Researcher: The target is a bacterial PDZ domain-containing protein.

Target sequence: MAIAVDKLSAKPEFTKIVAQSNEGKSMGSVKVYVGTIPDYSYSGSGMKISGVKEGGPAEKGGLKAEDIIIKFGENEVKDIYGYMYAMSGYKPGDEVVVIVLRNNEEVPLNITLGSR

Starting minibinder: DEFEELFEELEKKVEKRAKKILRKAPRTLRKELEKILKKKMKKLEDEMEEVIEENGDEDDIDFVREDLQLLIAIFFKEIKERIKKLKKQ

Modelled complex:
Amino acid sequence: MAIAVDKLSAKPEFTKIVAQSNEGKSMGSVKVYVGTIPDYSYSGSGMKISGVKEGGPAEKGGLKAEDIIIKFGENEVKDIYGYMYAMSGYKPGDEVVVIVLRNNEEVPLNITLGSR
Amino acid sequence: DEFEELFEELEKKVEKRAKKILRKAPRTLRKELEKILKKKMKKLEDEMEEVIEENGDEDDIDFVREDLQLLIAIFFKEIKERIKKLKKQ
């Protein structure tokens, strides 16, 4: 099991951060659900989605396939790590403004985050 | 088991895409890339199993699916970074 140790970058340790918190279920209990489906082939800036879960928070907020998430709340999203880091700052039921690139235009969307 | 079916579904998609990446890689890098892919695939499978174990009592498969899909996205990002490193060596 690899633990990210790079202090200057967000690492893919969102789930590991939750596992390392041995002070009960606080991090695991407050993990949010957005309902995005990542595009595994995209390598540009931001996080491109290939779709959204039907009926989920992303769909309800107006996210669509081919959107590129570039900002999540107050956090810029430059890659999948930035997306996961931004999610960790919220709780279920929070409303967050997500900015996507859609047809090369910035589109602000209001998303109400889900829970388990 | 619903989670076992999810694991297998996603693992098949990962394997298929990984094989495509290997076939498209420069021939001089394929043996080393294959070693890297095998090692990182095992790591990914372990991480996916851990997510399922930690969240299996939740019964919400959509939540677990999102977590697994994020892990898979990270896996492919790391593969792309590793390929860039191999090309510079």

Modeller: All structures and binding effects here are model predictions, so experiments might show something different.

Researcher: The first step is D62W. Binder Asp62 lies against target Tyr33 and forms a salt bridge with Lys53. Does the substitution leave binding unchanged?

Modeller: No, predicted binding drops sharply, so the starting sequence remains the working design. Tryptophan touches target Tyr33, Ile37 and Lys53 and hydrogen-bonds to Tyr33, but the binder shifts and loses hydrogen bonds elsewhere. The added bulk probably cannot make up for those and the missing charge pair.

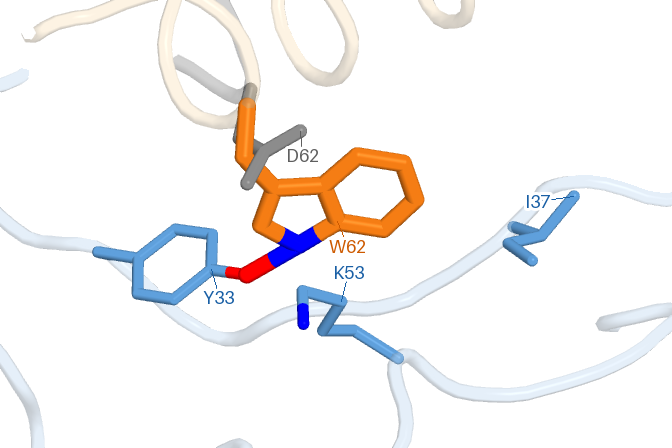
D62W beside target Tyr33, Ile37 and Lys53, with the old side chain gray, the new one orange and target residues blue. Throughout, dashed lines are the polar contacts of just the one model drawn; only those that persist from model to model count as bonds in the text.

Researcher: Binder Lys43, in helix 2, has no lasting contact with the target. Is binding better after K43G, or not?

Modeller: Not better; it is predicted to be about the same, and lysine stays. Glycine makes no steady contact either. Binder Glu66 loses its hydrogen bond to the target's Thr36 backbone, apparently at little cost.

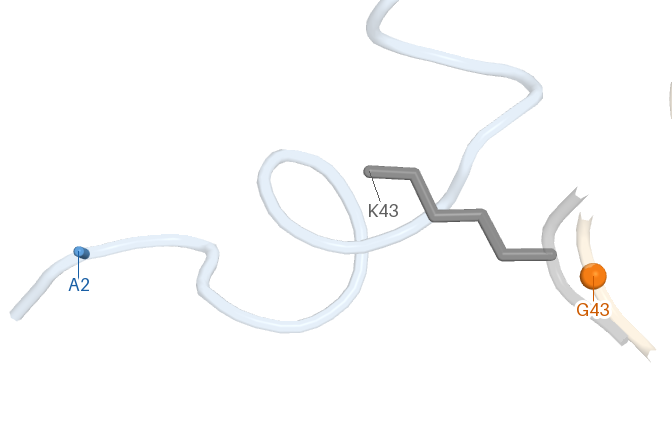
K43G, shown with target Ala2.

Researcher: Binder Glu66, in helix 3, rests against target Tyr33 and Val34 and hydrogen-bonds to the backbone of Val34, Gly35 and Thr36. How does E66L stack up against the working design?

Modeller: Far behind on predicted binding, and it is dropped. The variant has no reliable placement on the target, probably because leucine cannot accept hydrogen bonds from that backbone.

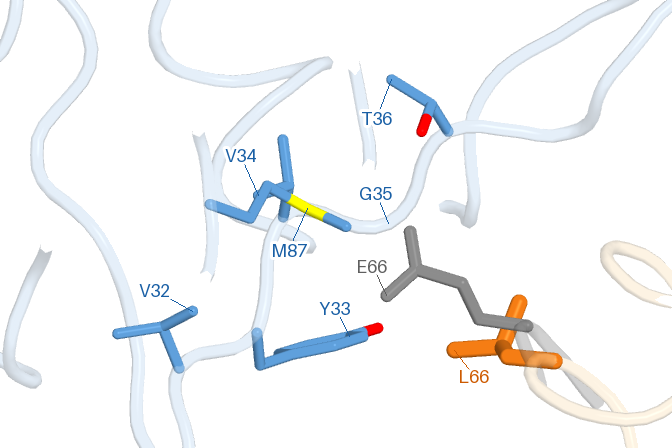
E66L beside the target stretch from Val32 to Thr36.

Researcher: Does E66R, which offers that same target backbone an arginine, leave binding unchanged?

Modeller: No, computed binding falls steeply, so glutamate stays. Again no dependable complex emerges. Arginine's side chain donates hydrogen bonds, whereas these backbone amides seem to need an acceptor.

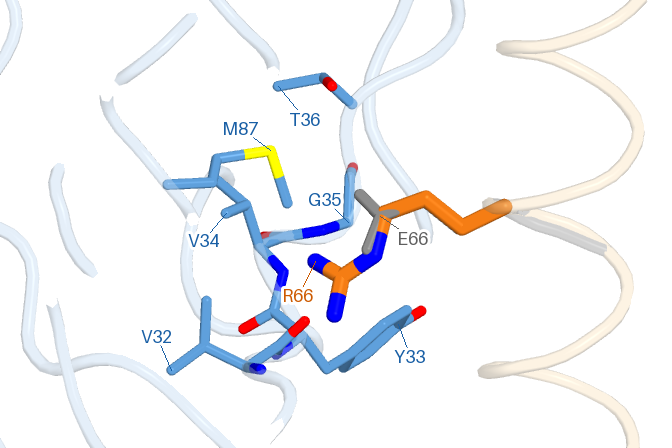
E66R laid onto the earlier design's pose, beside target Val32 through Thr36.

Researcher: Binder Gln69, in helix 3, leans on target Pro38. Is binding better after Q69H, or not?

Modeller: Not better; the prediction hardly changes, and glutamine stays. Histidine touches target Ile37 and Pro38 and hydrogen-bonds to Tyr40, but the binder moves and its Ala73 leaves target Ile80. The gains and losses may cancel.

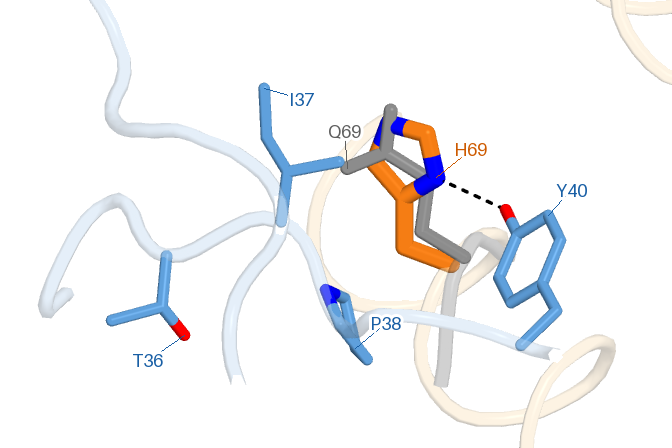
Q69H with target Ile37, Pro38 and Tyr40.

Researcher: E66D shortens the binder glutamate that grips the target backbone from Val34 to Thr36. How does it compare with the working design?

Modeller: Behind it in modelled binding, so it is set aside. In a shifted complex, aspartate still touches target Tyr33 but bonds only to the Thr36 backbone. It does less harm than leucine or arginine, suggesting that both the carboxylate and its reach matter.

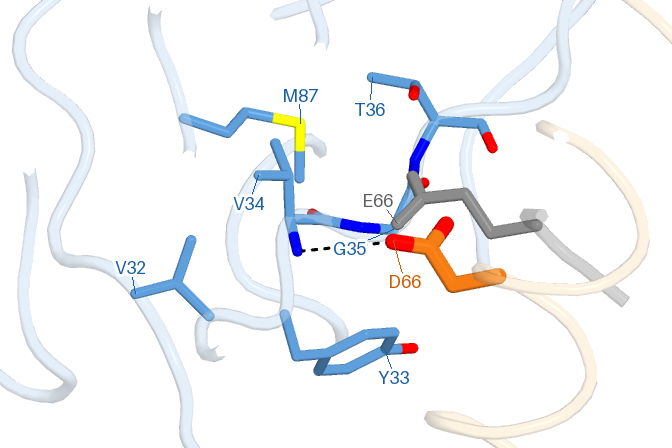
E66D with target Tyr33, Val34, Gly35 and Thr36.

Researcher: Binder Phe63, in helix 3, sits against target Tyr33 and Arg116. Does F63Y leave binding unchanged?

Modeller: Yes, essentially unchanged in the prediction, and phenylalanine stays. Tyrosine keeps those contacts and adds a hydrogen bond to the target's Ser115 backbone, which may only repay the cost of taking its hydroxyl out of water.

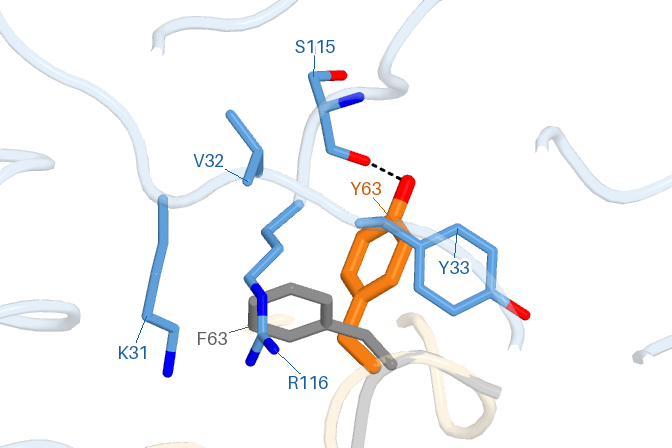
F63Y with target Tyr33, Ser115 and Arg116.

Researcher: Binder Glu47, in helix 2, has no stable target partner. Is binding better after E47D, or not?

Modeller: Not better; expected binding is similar, so it is not kept. Aspartate has no partner either. The binder shifts and its Asn55 loses a hydrogen bond to target Arg116, which suggests that bond is dispensable.

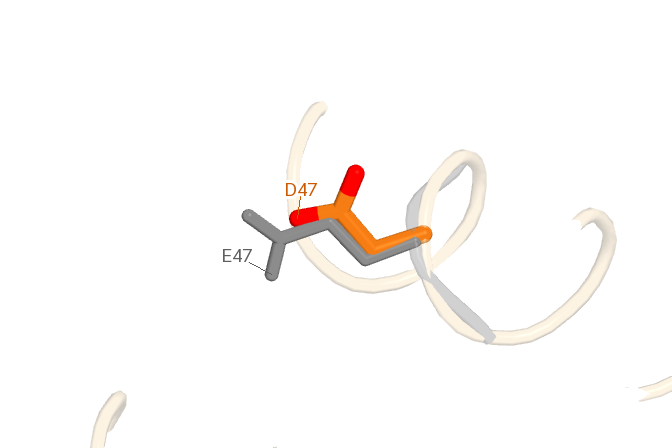
E47D, with the old binder laid onto the new pose and no target residue near enough to draw.

Researcher: Binder Ala73, in helix 3, nestles among target Pro38, Tyr40 and Ile80. How does A73D stack up against the working design?

Modeller: Far behind in computed binding, and it is discarded. No trustworthy bound arrangement appears. A larger, charged group probably fits poorly in this snug hydrophobic spot.

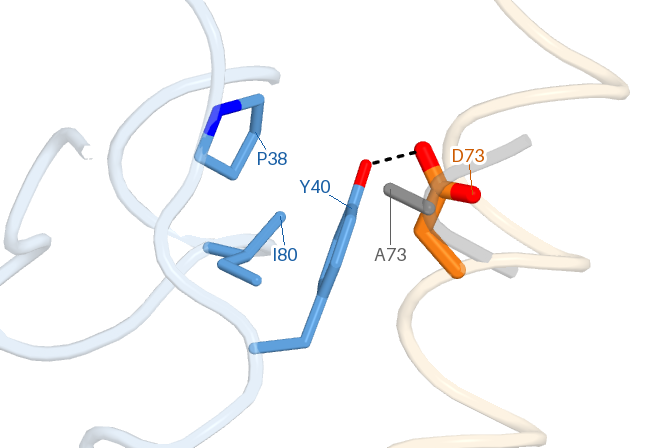
A73D among target Pro38, Tyr40 and Ile80.

Researcher: Binder Glu50, in helix 2, makes no persistent target contact. Does E50P leave binding unchanged?

Modeller: No, predicted binding goes down, and glutamate stays. Proline finds no steady partner. Binder Phe63 gains contact with target Val32, but binder Lys80 loses hydrogen bonds to the target backbone at Tyr40 and Tyr42. Losing a helix-friendly glutamate may disturb the interface indirectly.

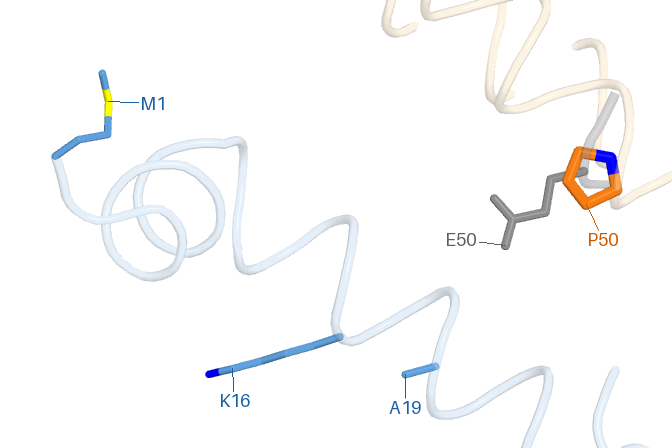
E50P with target Met1, Lys16 and Ala19.

Researcher: Binder Val64, in helix 3, only grazes target Arg116. Is binding better after V64I, or not?

Modeller: Not better; it is modelled as about equal, and valine stays. Isoleucine holds no contact, so its extra carbon probably goes unused. The binder shifts, again losing its Asn55 bond to target Arg116.

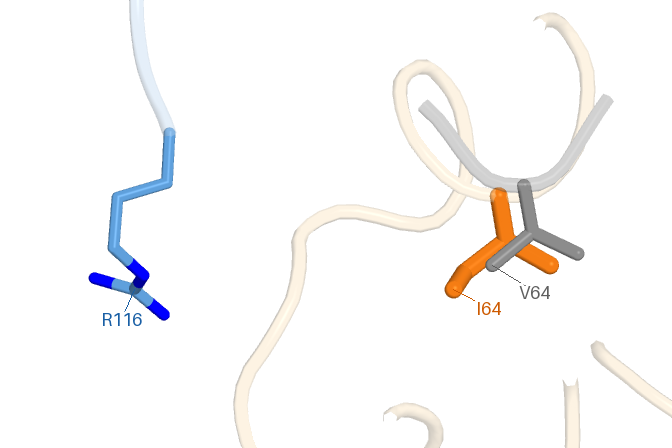
V64I with target Arg116.

Researcher: Binder Phe76, in helix 3, presses against target Tyr40. Where does F76R stand against the working design?

Modeller: Far behind on predicted binding, so phenylalanine stays. The variant cannot be placed with confidence. The tyrosine ring likely needs a nonpolar neighbour, and flexible, charged arginine is a poor replacement.

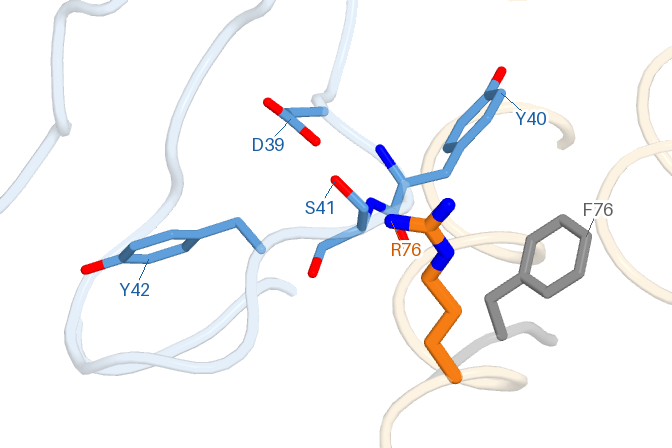
F76R laid onto the earlier design's pose, near target Asp39 through Tyr42.

Researcher: Binder Ile74, in helix 3, contacts target Ile80 and Tyr81. Does I74A leave binding unchanged?

Modeller: No, predicted binding goes up, and I74A enters the working design. Alanine still touches target Tyr81. Binder Leu70 now reaches target Met87 and binder Lys80 reaches target Ser43, although the binder's Asn55 bond is lost. A smaller side chain may let the helix settle more comfortably.

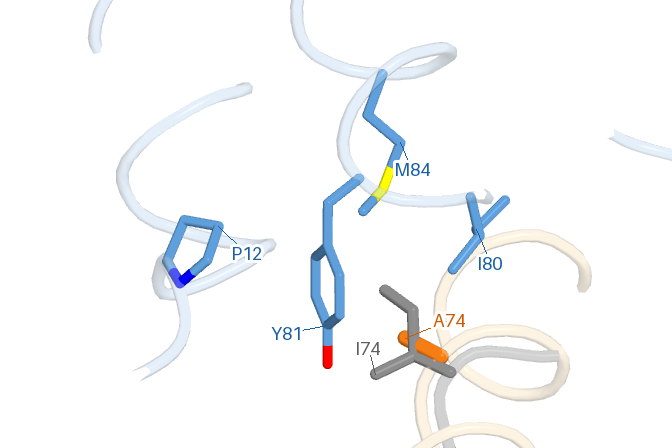
I74A with target Ile80, Tyr81 and Met84.

Researcher: Binder Lys80, in helix 3, hydrogen-bonds to the target backbone at Tyr40, Ser41 and Tyr42, and touches Ser41 and Ser43. Is binding better after K80R, or not?

Modeller: Better, yes, in the prediction, so K80R joins I74A. Arginine keeps the bonds to target Tyr40 and Tyr42 and the Ser43 contact, while giving up Ser41. Its broad guanidinium group may suit the loop's carbonyls. Binder Lys40 is also no longer close to target Lys11, which could ease repulsion.

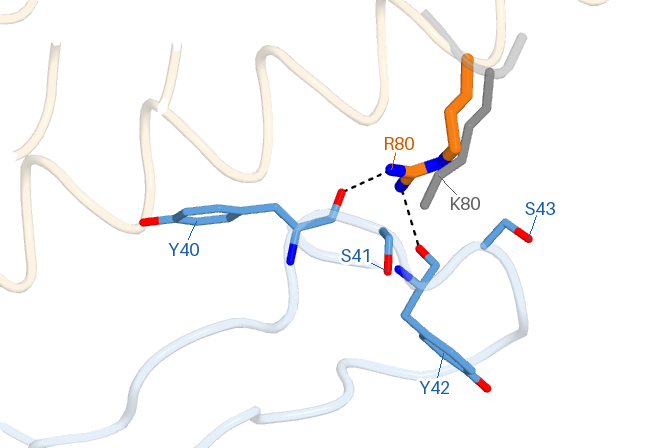
K80R beside target Tyr40 through Ser43.

Researcher: E50F puts an aromatic ring in place of binder Glu50, which still has no steady target contact. How does it stack up against the working design?

Modeller: Behind it in computed binding, and it is dropped. Phenylalanine reaches target Thr15, which does not explain the decline. Since proline also does worse here, glutamate's charge or polarity may itself be useful.

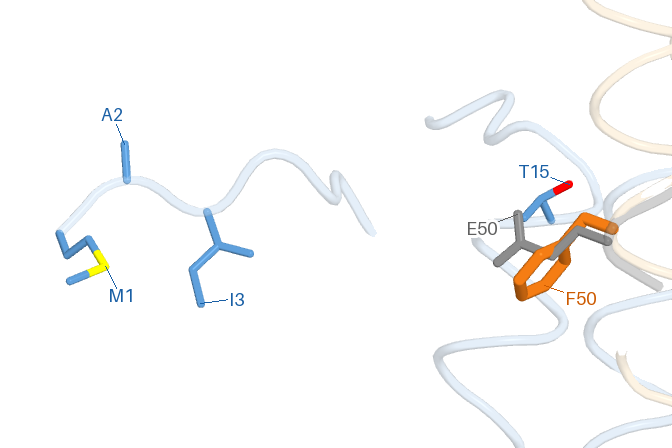
E50F with target Met1, Ala2, Ile3 and Thr15.

Researcher: Binder Asp67, in helix 3, forms a salt bridge with target Lys31. Does D67Q leave binding unchanged?

Modeller: No, modelled binding rises, and D67Q is carried forward. Glutamine trades the salt bridge for contact with target Val30. As the binder shifts, its Asn55 regains the bond to target Arg116, its Phe63 meets target Val32, and its Glu66 adds a hydrogen bond to target Thr36. The benefit probably comes from this wider adjustment.

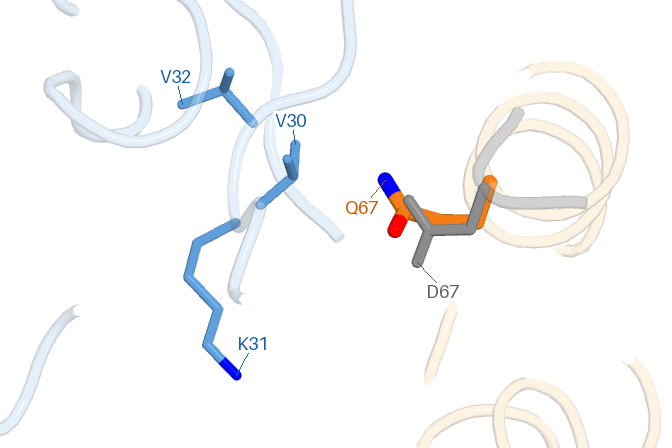
D67Q with target Val30, Lys31 and Val32.

Researcher: Binder Gln69 still rests on target Pro38. Is binding better after Q69R, or not?

Modeller: Not. It is predicted to be much worse, and glutamine stays. No convincing bound position emerges. Since histidine is tolerated in the earlier design, arginine's length or full positive charge may be the problem.

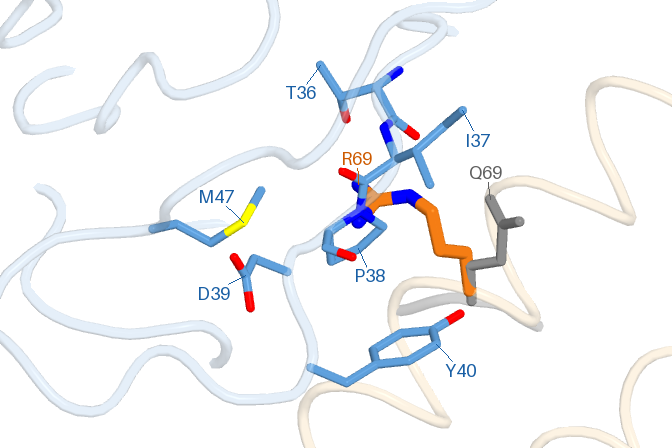
Q69R laid onto the earlier design's pose, near target Thr36 through Tyr40 and Met47.

Researcher: Binder Phe63 now touches target Lys31, Val32, Tyr33 and Arg116. How does F63Y compare with the working design in this setting?

Modeller: Roughly level on expected binding, so it is not adopted. The binder shifts, and tyrosine bonds to the target's Val30 backbone while losing contact with Lys31. In both settings, the ring seems to matter more than the hydroxyl.

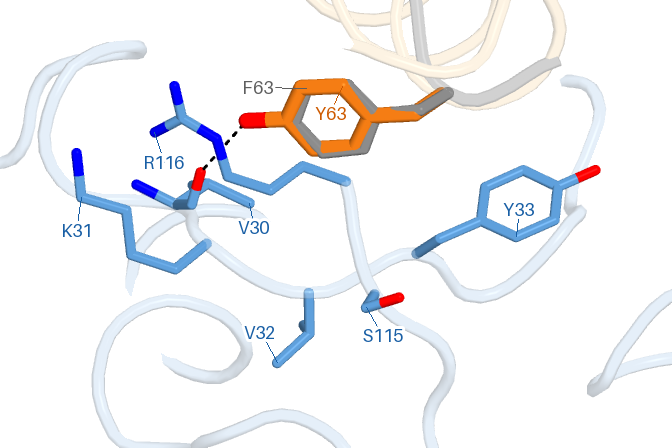
F63Y with target Val30, Val32, Tyr33 and Arg116.

Researcher: Binder Glu78, in helix 3, hydrogen-bonds to target Tyr81. Does E78D leave binding unchanged?

Modeller: Yes, about unchanged in the prediction, and glutamate stays. The binder shifts, and aspartate keeps the bond while lying against the same tyrosine, so either length appears to serve.

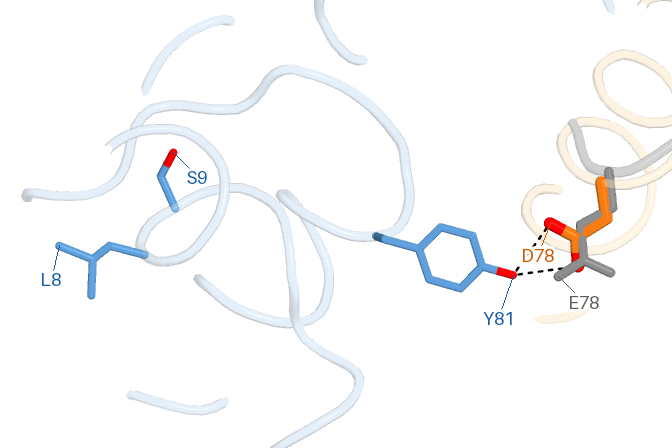
E78D with target Leu8, Ser9 and Tyr81.

Researcher: Which design comes out best overall?

Modeller: The one carrying I74A, K80R and D67Q. It is predicted to bind far better than the start, with a confidently modelled interface.

Final sequence: DEFEELFEELEKKVEKRAKKILRKAPRTLRKELEKILKKKMKKLEDEMEEVIEENGDEDDIDFVREQLQLLIAAFFKEIRERIKKLKKQ

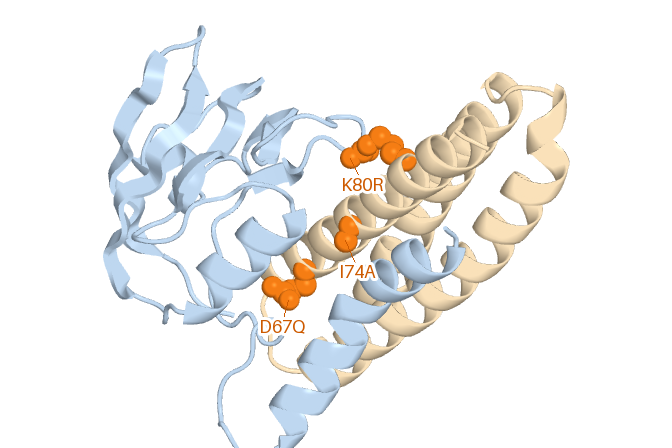
The final complex, with the target pale blue, the binder pale orange and the side chains changed by D67Q, I74A and K80R as orange spheres.

Researcher: What does this target want from a binder?

Modeller: The predictions favor a helix, here helix 3, with a nonpolar middle flanked by side chains that hydrogen-bond to the target's backbone. On one side, binder position 66 needs glutamate's charge and reach for target Val34 through Thr36. On the other, arginine at 80 suits the target's Tyr40 loop better than lysine does.

In the middle, they favor alanine at 73 against target Pro38, Tyr40 and Ile80, alanine over isoleucine at 74, and phenylalanine at 76 against target Tyr40. Binder Leu70 covers target Tyr83, Met84 and Met87, though no substitution tests it. Nearby, position 63 takes phenylalanine or tyrosine, 69 takes glutamine or histidine, and neutral glutamine beats aspartate at 67.

The predictions argue against aspartate at 73, arginine at 69 or 76, shortening or replacing Glu66, trading the Asp62 salt bridge for tryptophan, and putting proline or phenylalanine at 50. An added contact alone is a poor guide, since each predicted gain comes with changes elsewhere along the interface.